Fitting a nanobody to primosomal replication protein N

A patch of leucines is both an opportunity and a problem for a binder. Covering greasy side chains releases water, but the fit has to be close, and any polar group buried along the way needs a new partner. That is the situation on primosomal replication protein N from Betaproteobacteria, where the site is a short leucine-bearing helix flanked by strands carrying aromatic and acidic residues. The structures here are computed, not measured, so read every effect on binding as a prediction.

The target sequence: MLTGKLLELAALRYTPAGIPALNFRIVHHSQQVEAGSPRLVECEMPALALGQTALLLAGAKPGDALRLTGFLAAKSLKSRTPVLHVNEIEFLEGIDHGI

The starting binder, a 126-residue nanobody: EVQLVESGGGLVQAGDSLRLSCTASGRIPSNATVAWFRQAPGKEREFVSVIWLRRGSTDYADSVRGRFSISADSAKNTVYLQMNSLKPEDTAVYYCAVFTFRSRGGGSDTGFDDHWGQGTQVTVSS

Backbone model:
């Protein structure tokens, strides 16, 4: 589970099977306790969403606050850069709560 | 709670046009994502088109791009799919779906909900 703000979105694309796919980046800020000491945390994480999650995220805007649940995987066989593969999303604030 | 009803399906010949409607029982949120999917017999449900109401933008699967057009009429709580130059391979049950954010959740959980219609049959004969 990772919370953060949407930093940038790539264009929505489709897999060969026709499944919507979206690459994006999220920036995380928090204060944590590590070995009994407070620590300010900031990091950026590249992420990938597929299917309905991708459709929903493609309508979001940079700066939207999100909580993401998923798993980490390497970007490619040749790159060890982690990418967050998103299973679930929650929009936290600044979102219209209509209906 | 949103309930969706699709209409406008039918039997047509290749090259004809149809307009599908998806009408919601309640107001569709201004930040909703609304999409059309279709399912042909023996195949998995596939994405057709999407409109993002917050952004005012649309997108389409490659197989329908240039032939289908999605639009919304917020005053009527209705989303339309205009289908032109229909082909036999467009034969399917067409479903509309609305993806909305939950209006409230306990603690920090504010995920989204999906709402689906029952579908409308489109049959394109050669």
């Amino acid at each position: 589970m990772l919370t953060g703000k949407l930093l940038e979105l790539a264009a929505l694309r489709y897999t060969p099977a026709g499944i919507p796919a979206l690459n994006f980046r999220i920036v995380h800020h928090s204060q944590q306790v590590e070995a009994g000491s407070p620590r300010l945390v900031e990091c950026e994480m590249p992420a990938l969403a597929l299917g309905q999650t991708a459709l929903l995220l493609a309508g979001a805007k940079p700066g939207d606050a999100l909580r993401l649940t998923g798993f980490l995987a390497a970007k490619s066989l040749k790159s060890r850069t982690p990418v967050l593969h998103v299973n679930e999303i929650e929009f936290l604030e600044g979102i219209d709560h209509g209906i | 709670e949103v309930q969706l009803v699709e209409s406008g399906g039918g039997l047509v010949q290749a090259g004809d046009s149809l307009r599908l409607s998806c009408t919601a029982s309640g107001r569709i949120p201004s930040n909703a994502t609304v999409a059309w999917f279709r399912q042909a017999p023996g195949k998995e449900r596939e994405f057709v088109s999407v409109i993002w109401l917050r952004r005012g933008s649309t997108d389409y699967a490659d197989s329908v791009r240039g032939r289908f057009s999605i639009s919304a009429d917020s005053a009527k709580n209705t989303v339309y799919l205009q289908m032109n130059s229909l082909k036999p391979e467009d034969t399917a049950v067409y479903y509309c779906a609305v993806f909305t954010f939950r209006s409230r959740g306990g603690g920090s959980d504010t995920g989204f909900d999906d709402h689906w219609g029952q579908g409308t049959q489109v049959t394109v004969s050669s």

Residues are numbered sequentially along each chain, not by an antibody scheme. At the start, binder T33, F47 and V50 gather around L55 on the target helix. CDR2 reaches the end of that helix and target Y14, while CDR3 lies against target Q52, L56 and the strand from I89 to F91. Each mutant is built on the best design so far, the incumbent, and compared with it. All mutations are in the binder.

The first mutant is G111N, at a CDR3 glycine that only grazes target I89 and E90. It seems to leave predicted affinity about intact. The asparagine grazes the same pair, and binder F112 loses its packing on I89. There appears to be room for an amide here but little for it to do, and the incumbent stays.

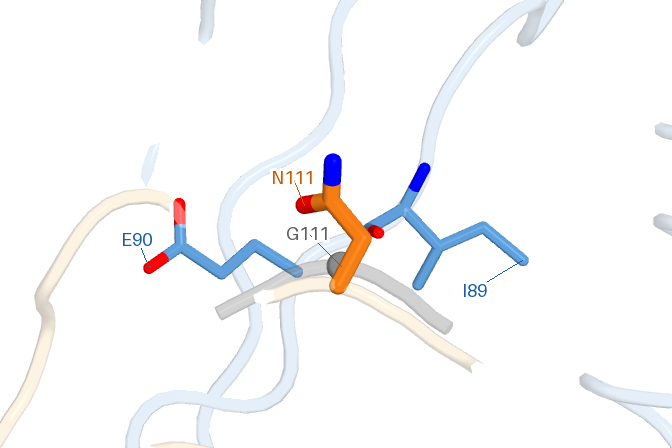
G111N beside target I89 and E90, with the old side chain in gray, the new one in orange and target residues in blue. Only one of the repeated predictions is pictured each time, with dashes for its possible hydrogen bonds; the text follows the consensus of the predictions, so the two can differ.

Next, D59L comes with R102L. Binder D59, in CDR2, hydrogen-bonds to target Y14 and packs against it, while R102 in CDR3 has no steady contact. When both leucines are introduced, the modelled complex is weaker, and no reliable pose emerges. Leucine cannot keep the hydrogen bond to Y14, which is a plausible cost, though either mutation could be responsible.

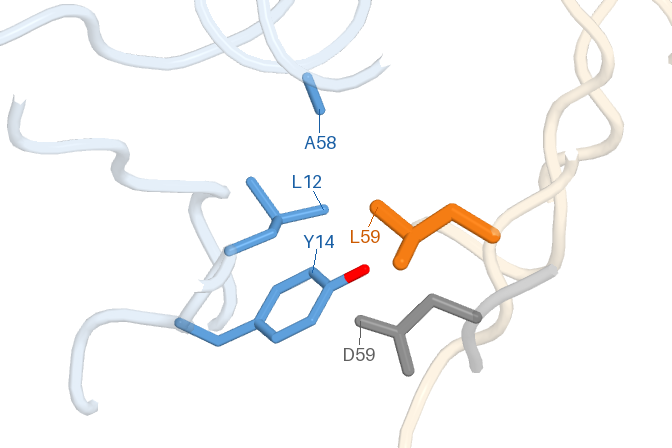
D59L with target L12, Y14 and A58.

Now consider R54Y with D59W. Binder R54, in CDR2, forms a salt bridge with target D64 and rests against the like-charged K61, and D59 holds Y14. The predicted call is reduced binding. The model cannot place this mutant with confidence. Two charged contacts are traded for bulky rings at once, so their effects cannot be separated.

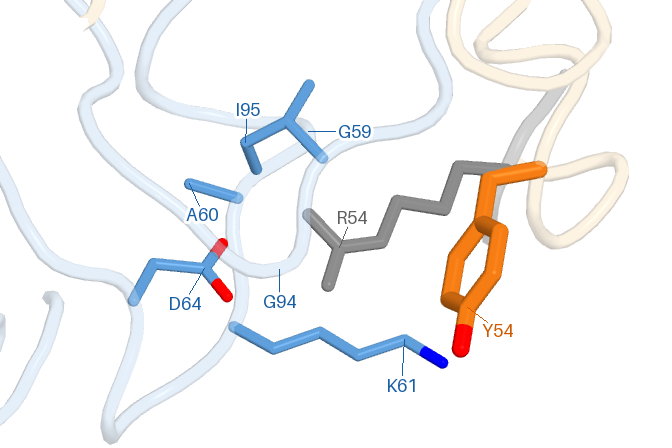
R54Y laid onto the earlier design's pose, near target G59, A60, K61 and D64.

R102Y, on its own, replaces the CDR3 arginine that makes no lasting contact with the target. It seems to diminish predicted affinity, and the pose becomes uncertain. The contacts do not explain this. It does warn against blaming the earlier D59L and R102L result on position 59 alone.

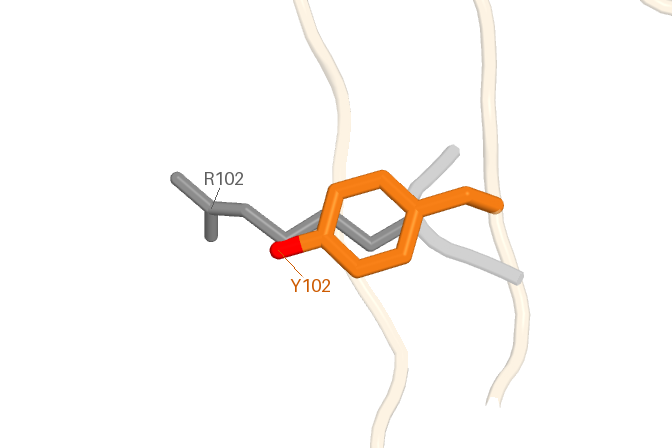
R102Y, with no target residue close enough to be drawn.

W52F changes a CDR2 tryptophan that packs on target L12, A58 and G59 and hydrogen-bonds to the backbone of L55. With phenylalanine there, the computed complex is weaker and has no dependable pose. The swap looks conservative, but phenylalanine has a smaller face and no ring NH. The end of the helix probably calls for the indole's breadth, its hydrogen bond, or both.

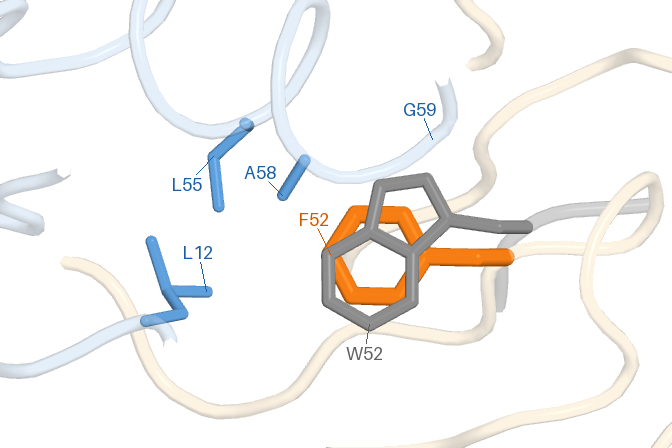
W52F among target L12, L55, A58 and G59.

S108Y alters a CDR3 serine that just brushes target L92. The prediction is a loss of binding, with no trustworthy structure to inspect. A large ring might crowd the loop, but such a faint original contact explains little.

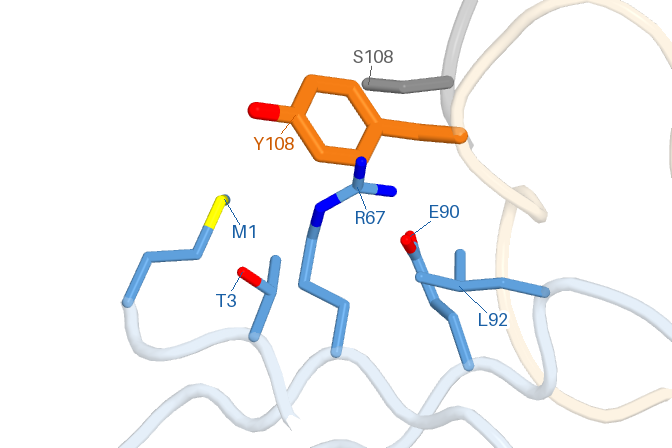
S108Y laid onto the earlier design's pose, near target M1, T3, R67, E90 and L92.

R54T and F101T arrive together. Binder R54 has its salt bridge to target D64, and F101 in CDR3 packs on target L56, F91 and I95. The pair seems to lower affinity in the model, which settles on no clear arrangement. Threonine is probably too short to stand in for either residue, though the shares of the loss are unknown.

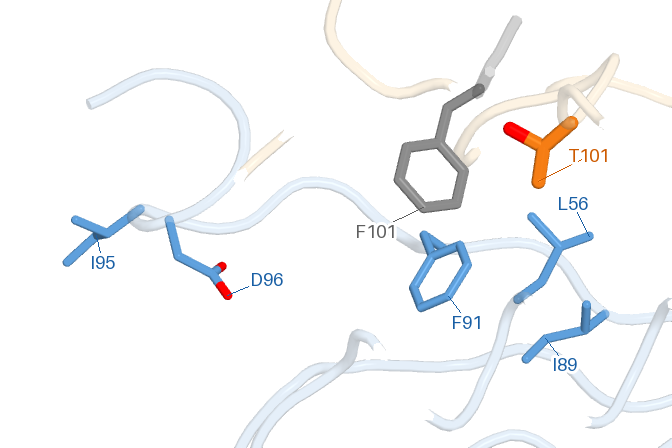
F101T with target L56, I89, F91, I95 and D96.

F101R changes only that phenylalanine, with its contacts to target L56, F91 and I95. When it is introduced, the predicted complex is tighter. R101 still packs on F91 and now forms a salt bridge with target D64, while binder R54 gives up both its own bridge to D64 and its packing on K61. Arginine may suit this boundary between greasy and acidic surface because it has a long hydrocarbon stem and a charged tip. This mutant becomes the incumbent.

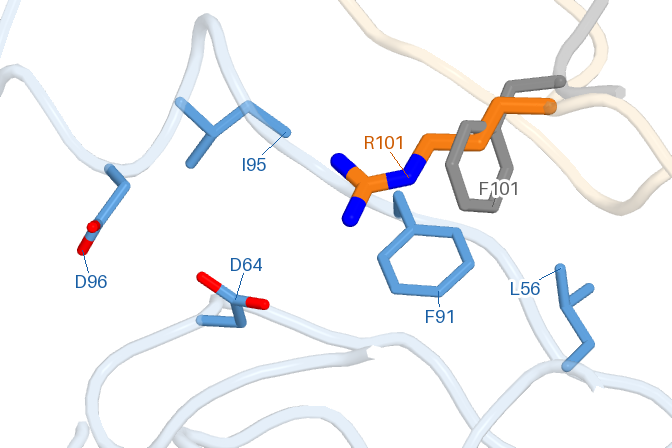
F101R with target L56, D64, F91, I95 and D96.

D114E lengthens a CDR3 acid that sits at the fringe of target Q52. The computed verdict is essentially no change in binding. Glutamate makes the same glancing contact, so the extra carbon apparently reaches nothing useful. The incumbent keeps D114.

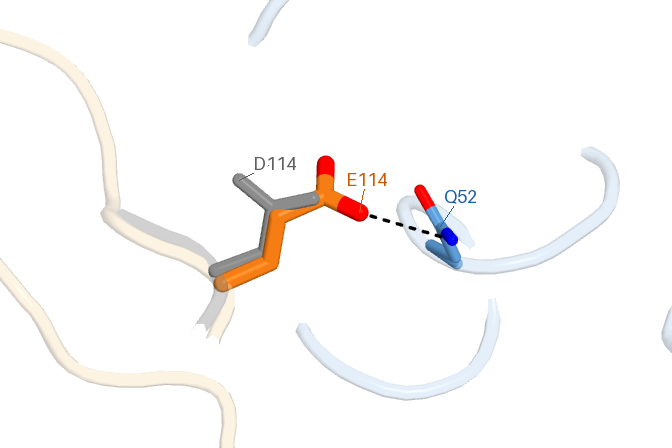
D114E beside target Q52.

W52G is paired with T110P. Binder W52 covers target L12, A58 and G59 and bonds to the L55 backbone. T110 in CDR3, which bonded to the target F91 backbone at the start, only skims I89 in the incumbent. The pair seems to cut predicted affinity sharply, and no convincing pose remains. Losing the entire indole is a likely cause, given W52F, but proline also removes a backbone NH and constrains CDR3.

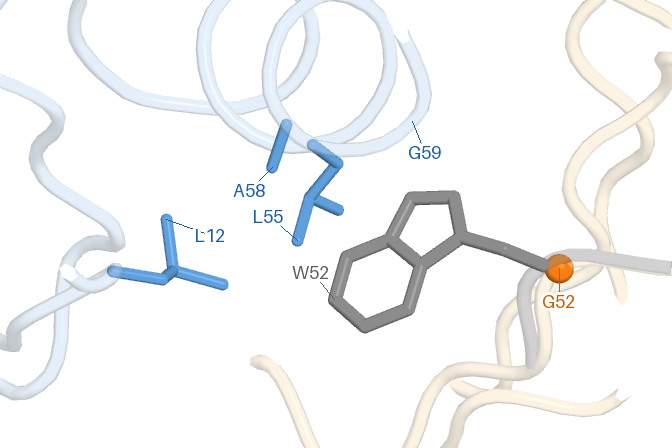
W52G laid onto the earlier design's pose, with target L12, L55, A58 and G59.

T33F and D59Y put rings in place of the CDR1 threonine that packs on target L55 and the aspartate that bonds to target Y14. With both present, the modelled complex is far weaker and its geometry is unresolved. Phenylalanine may overfill the space beside L55, and tyrosine may be too long to reproduce the aspartate's bond. Neither idea is tested separately.

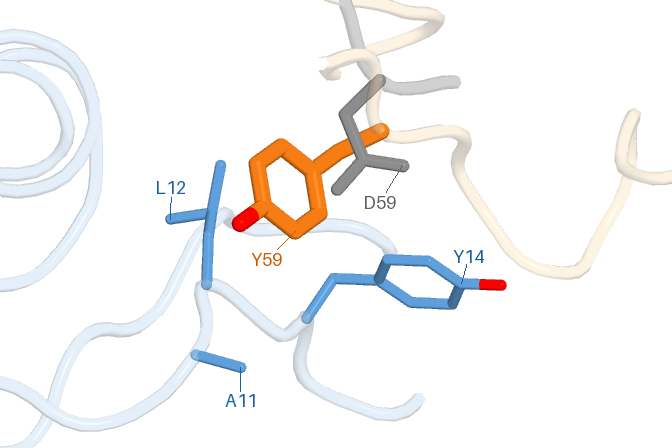
D59Y near target A11, L12 and Y14.

D59V with D114L makes two binder acids hydrophobic, one bonded to target Y14 and the other lightly touching target Q52. The predicted call is a large drop in binding, without a credible pose. Every replacement of D59 has now accompanied a loss. That suggests its bond to Y14 matters, although a second mutation has always been present.

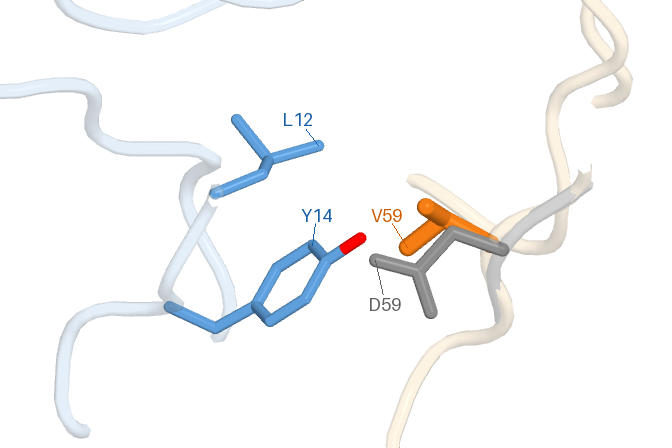
D59V laid onto the earlier design's pose, with target L12 and Y14.

T33F is next combined with G111Y. The threonine rests on target L55, and the glycine is at the margin of target I89. Together the mutations seem to diminish computed affinity greatly, and the model finds no placement it trusts. Crowding at 33 would fit both T33F results. Still, a position that accepts asparagine, as 111 does, need not accept tyrosine.

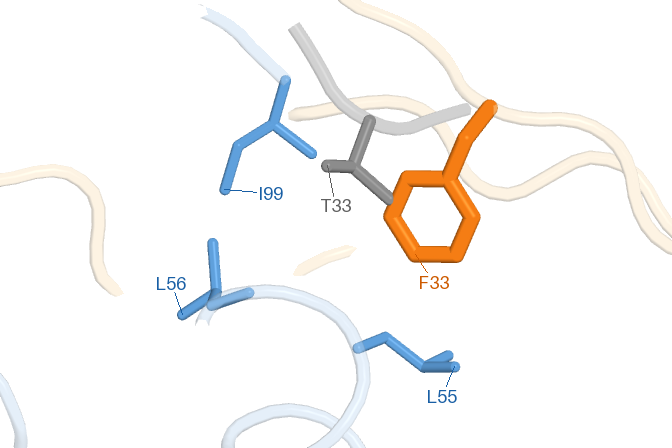
T33F with target L55, L56 and I99.

T110V swaps a hydroxyl for a methyl group on the CDR3 residue that skims target I89. When it is introduced, the complex is predicted to be weaker. The valine has no steady contact with the target. Since the two side chains are nearly the same shape, the likely lesson is that this position prefers some polarity.

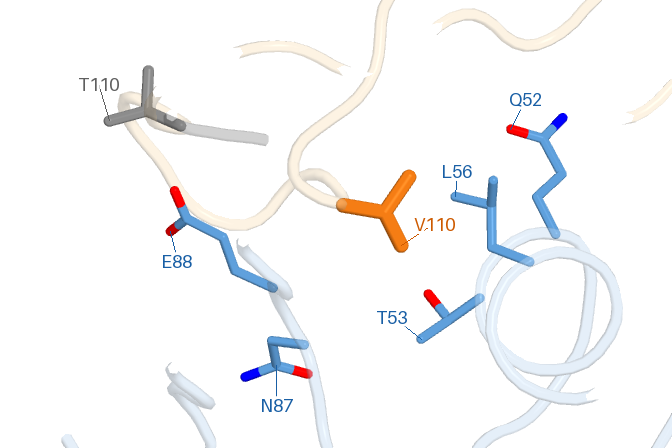
T110V, with the old binder laid onto the new pose, near target Q52, T53, L56, N87 and E88.

A35W enlarges a CDR1 alanine that lies just within reach of target L55. The model's call is much poorer binding, and it offers no firm pose. A light contact does not necessarily mean an empty pocket. Tryptophan probably takes up space that the target helix needs.

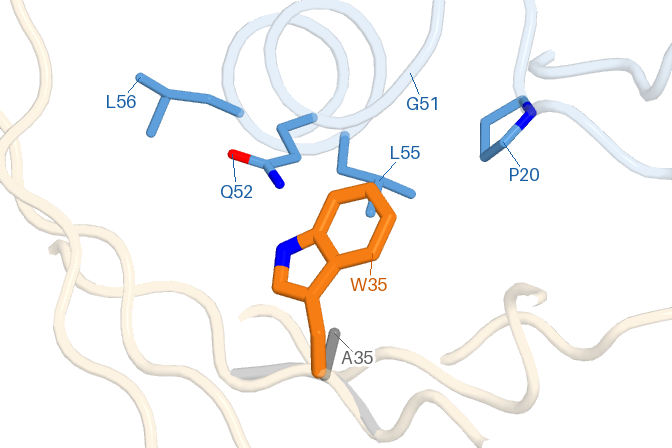
A35W laid onto the earlier design's pose, with target P20, G51, Q52, L55 and L56.

P29S comes with F99L. The CDR1 proline has no regular partner on the target, and the CDR3 phenylalanine packs on target Q52. The pair seems to enhance predicted affinity, and the pose shifts. S29 packs on target D96, hydrogen-bonds to its backbone and makes a backbone-to-backbone bond with G98, while L99 touches Q52, L55 and L56. Binder R54 regains K61 and D64, and R55 bonds to the backbone of target A60. Leucine may nest against the helix better than a flat ring, and serine frees a backbone NH, but neither can be credited alone. Both pass into the new incumbent.

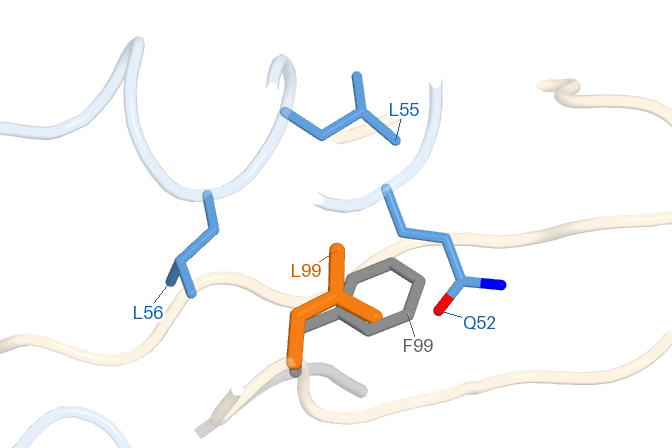
F99L against target Q52, L55 and L56.

W52G is now combined with R101L. Binder W52 retains its contacts with target L12, L55, A58 and G59, and in this incumbent R101 packs on target L56. With the two mutations, the computed complex is far weaker and cannot be positioned reliably. The missing indole could account for that, so this says little about leucine at 101.

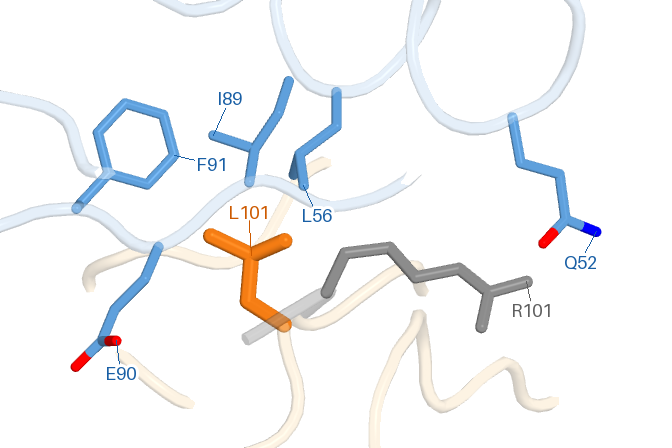
R101L with target Q52, L56, I89, E90 and F91.

W52V and G107Y change the same tryptophan at the end of the target helix and a CDR3 glycine with no persistent contact. The prediction is a steep fall in binding, and the pose is left in doubt. Valine offers neither the broad ring nor the hydrogen bond, in keeping with the other losses at 52, though G107Y may contribute.

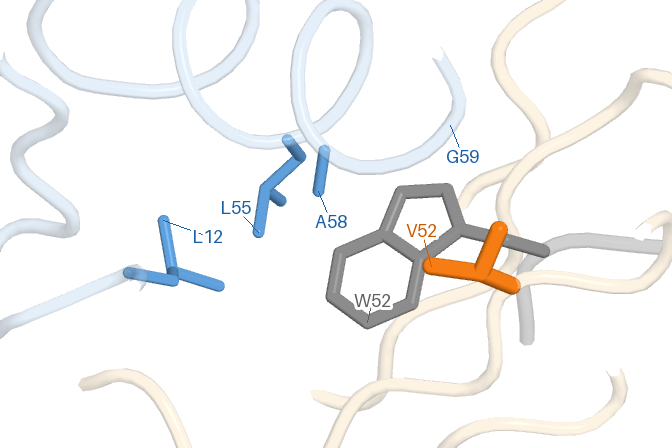
W52V with target L12, L55, A58 and G59.

S29T is paired with T110R. Binder S29 holds target D96 and G98, while T110 has no stable contact in the current pose. These mutations seem to raise predicted affinity, and the pose moves again. T29 has no steady contact, and binder R54 leaves target K61 and D64. R110, however, hydrogen-bonds to target Q52 and pairs its backbone with that of I89. A long polar side chain at 110 is a plausible source of the gain and fits the T110V result, but it is not isolated. This mutant takes over as the incumbent.

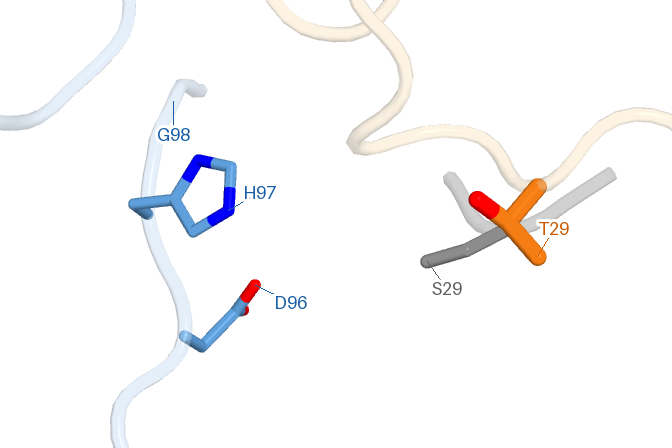
S29T with target D96, H97 and G98.

That incumbent is the best design overall, differing from the start by P29T, F99L, F101R and T110R. It is predicted to bind far better than the starting nanobody, although confidence in its modelled interface is only moderate.

The final sequence: EVQLVESGGGLVQAGDSLRLSCTASGRITSNATVAWFRQAPGKEREFVSVIWLRRGSTDYADSVRGRFSISADSAKNTVYLQMNSLKPEDTAVYYCAVLTRRSRGGGSDRGFDDHWGQGTQVTVSS

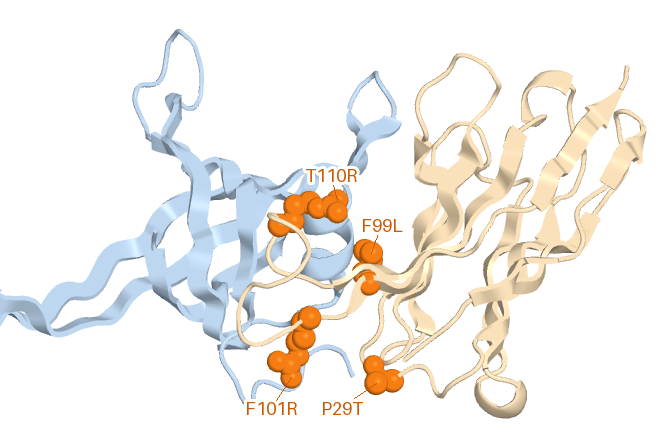
The whole final complex, with the target in pale blue, the binder in pale orange and side chains that differ from the start as orange spheres.

For this target, the predictions favor a close hydrophobic fit around the helix, edged with hydrogen bonds. In the final model, binder T33, F37, F47 and V50 surround target L55, with F47 also reaching Y14 and P20. Binder L99 and F112 cover target Q52 and L56. Tryptophan is favored at binder 52, where it spans target L12, A58 and G59 and bonds to the L55 backbone, with binder R55 alongside bonding to the A58 backbone. Aspartate at binder 59 is worth keeping for target Y14, although that evidence comes from paired mutations.

In CDR3, the predictions favor arginine at 101, which ends up against target F91, and a polar residue at 110, where arginine reaches target Q52. The salt bridges to target D64 and the contacts of binder position 29 come and go with the pose, so they look dispensable. The models argue against shrinking W52, putting valine at 110, or forcing large rings into 35, 108 and probably 33. They also advise care with binder R102, whose replacement lowers predicted binding even though it has no steady contact with the target.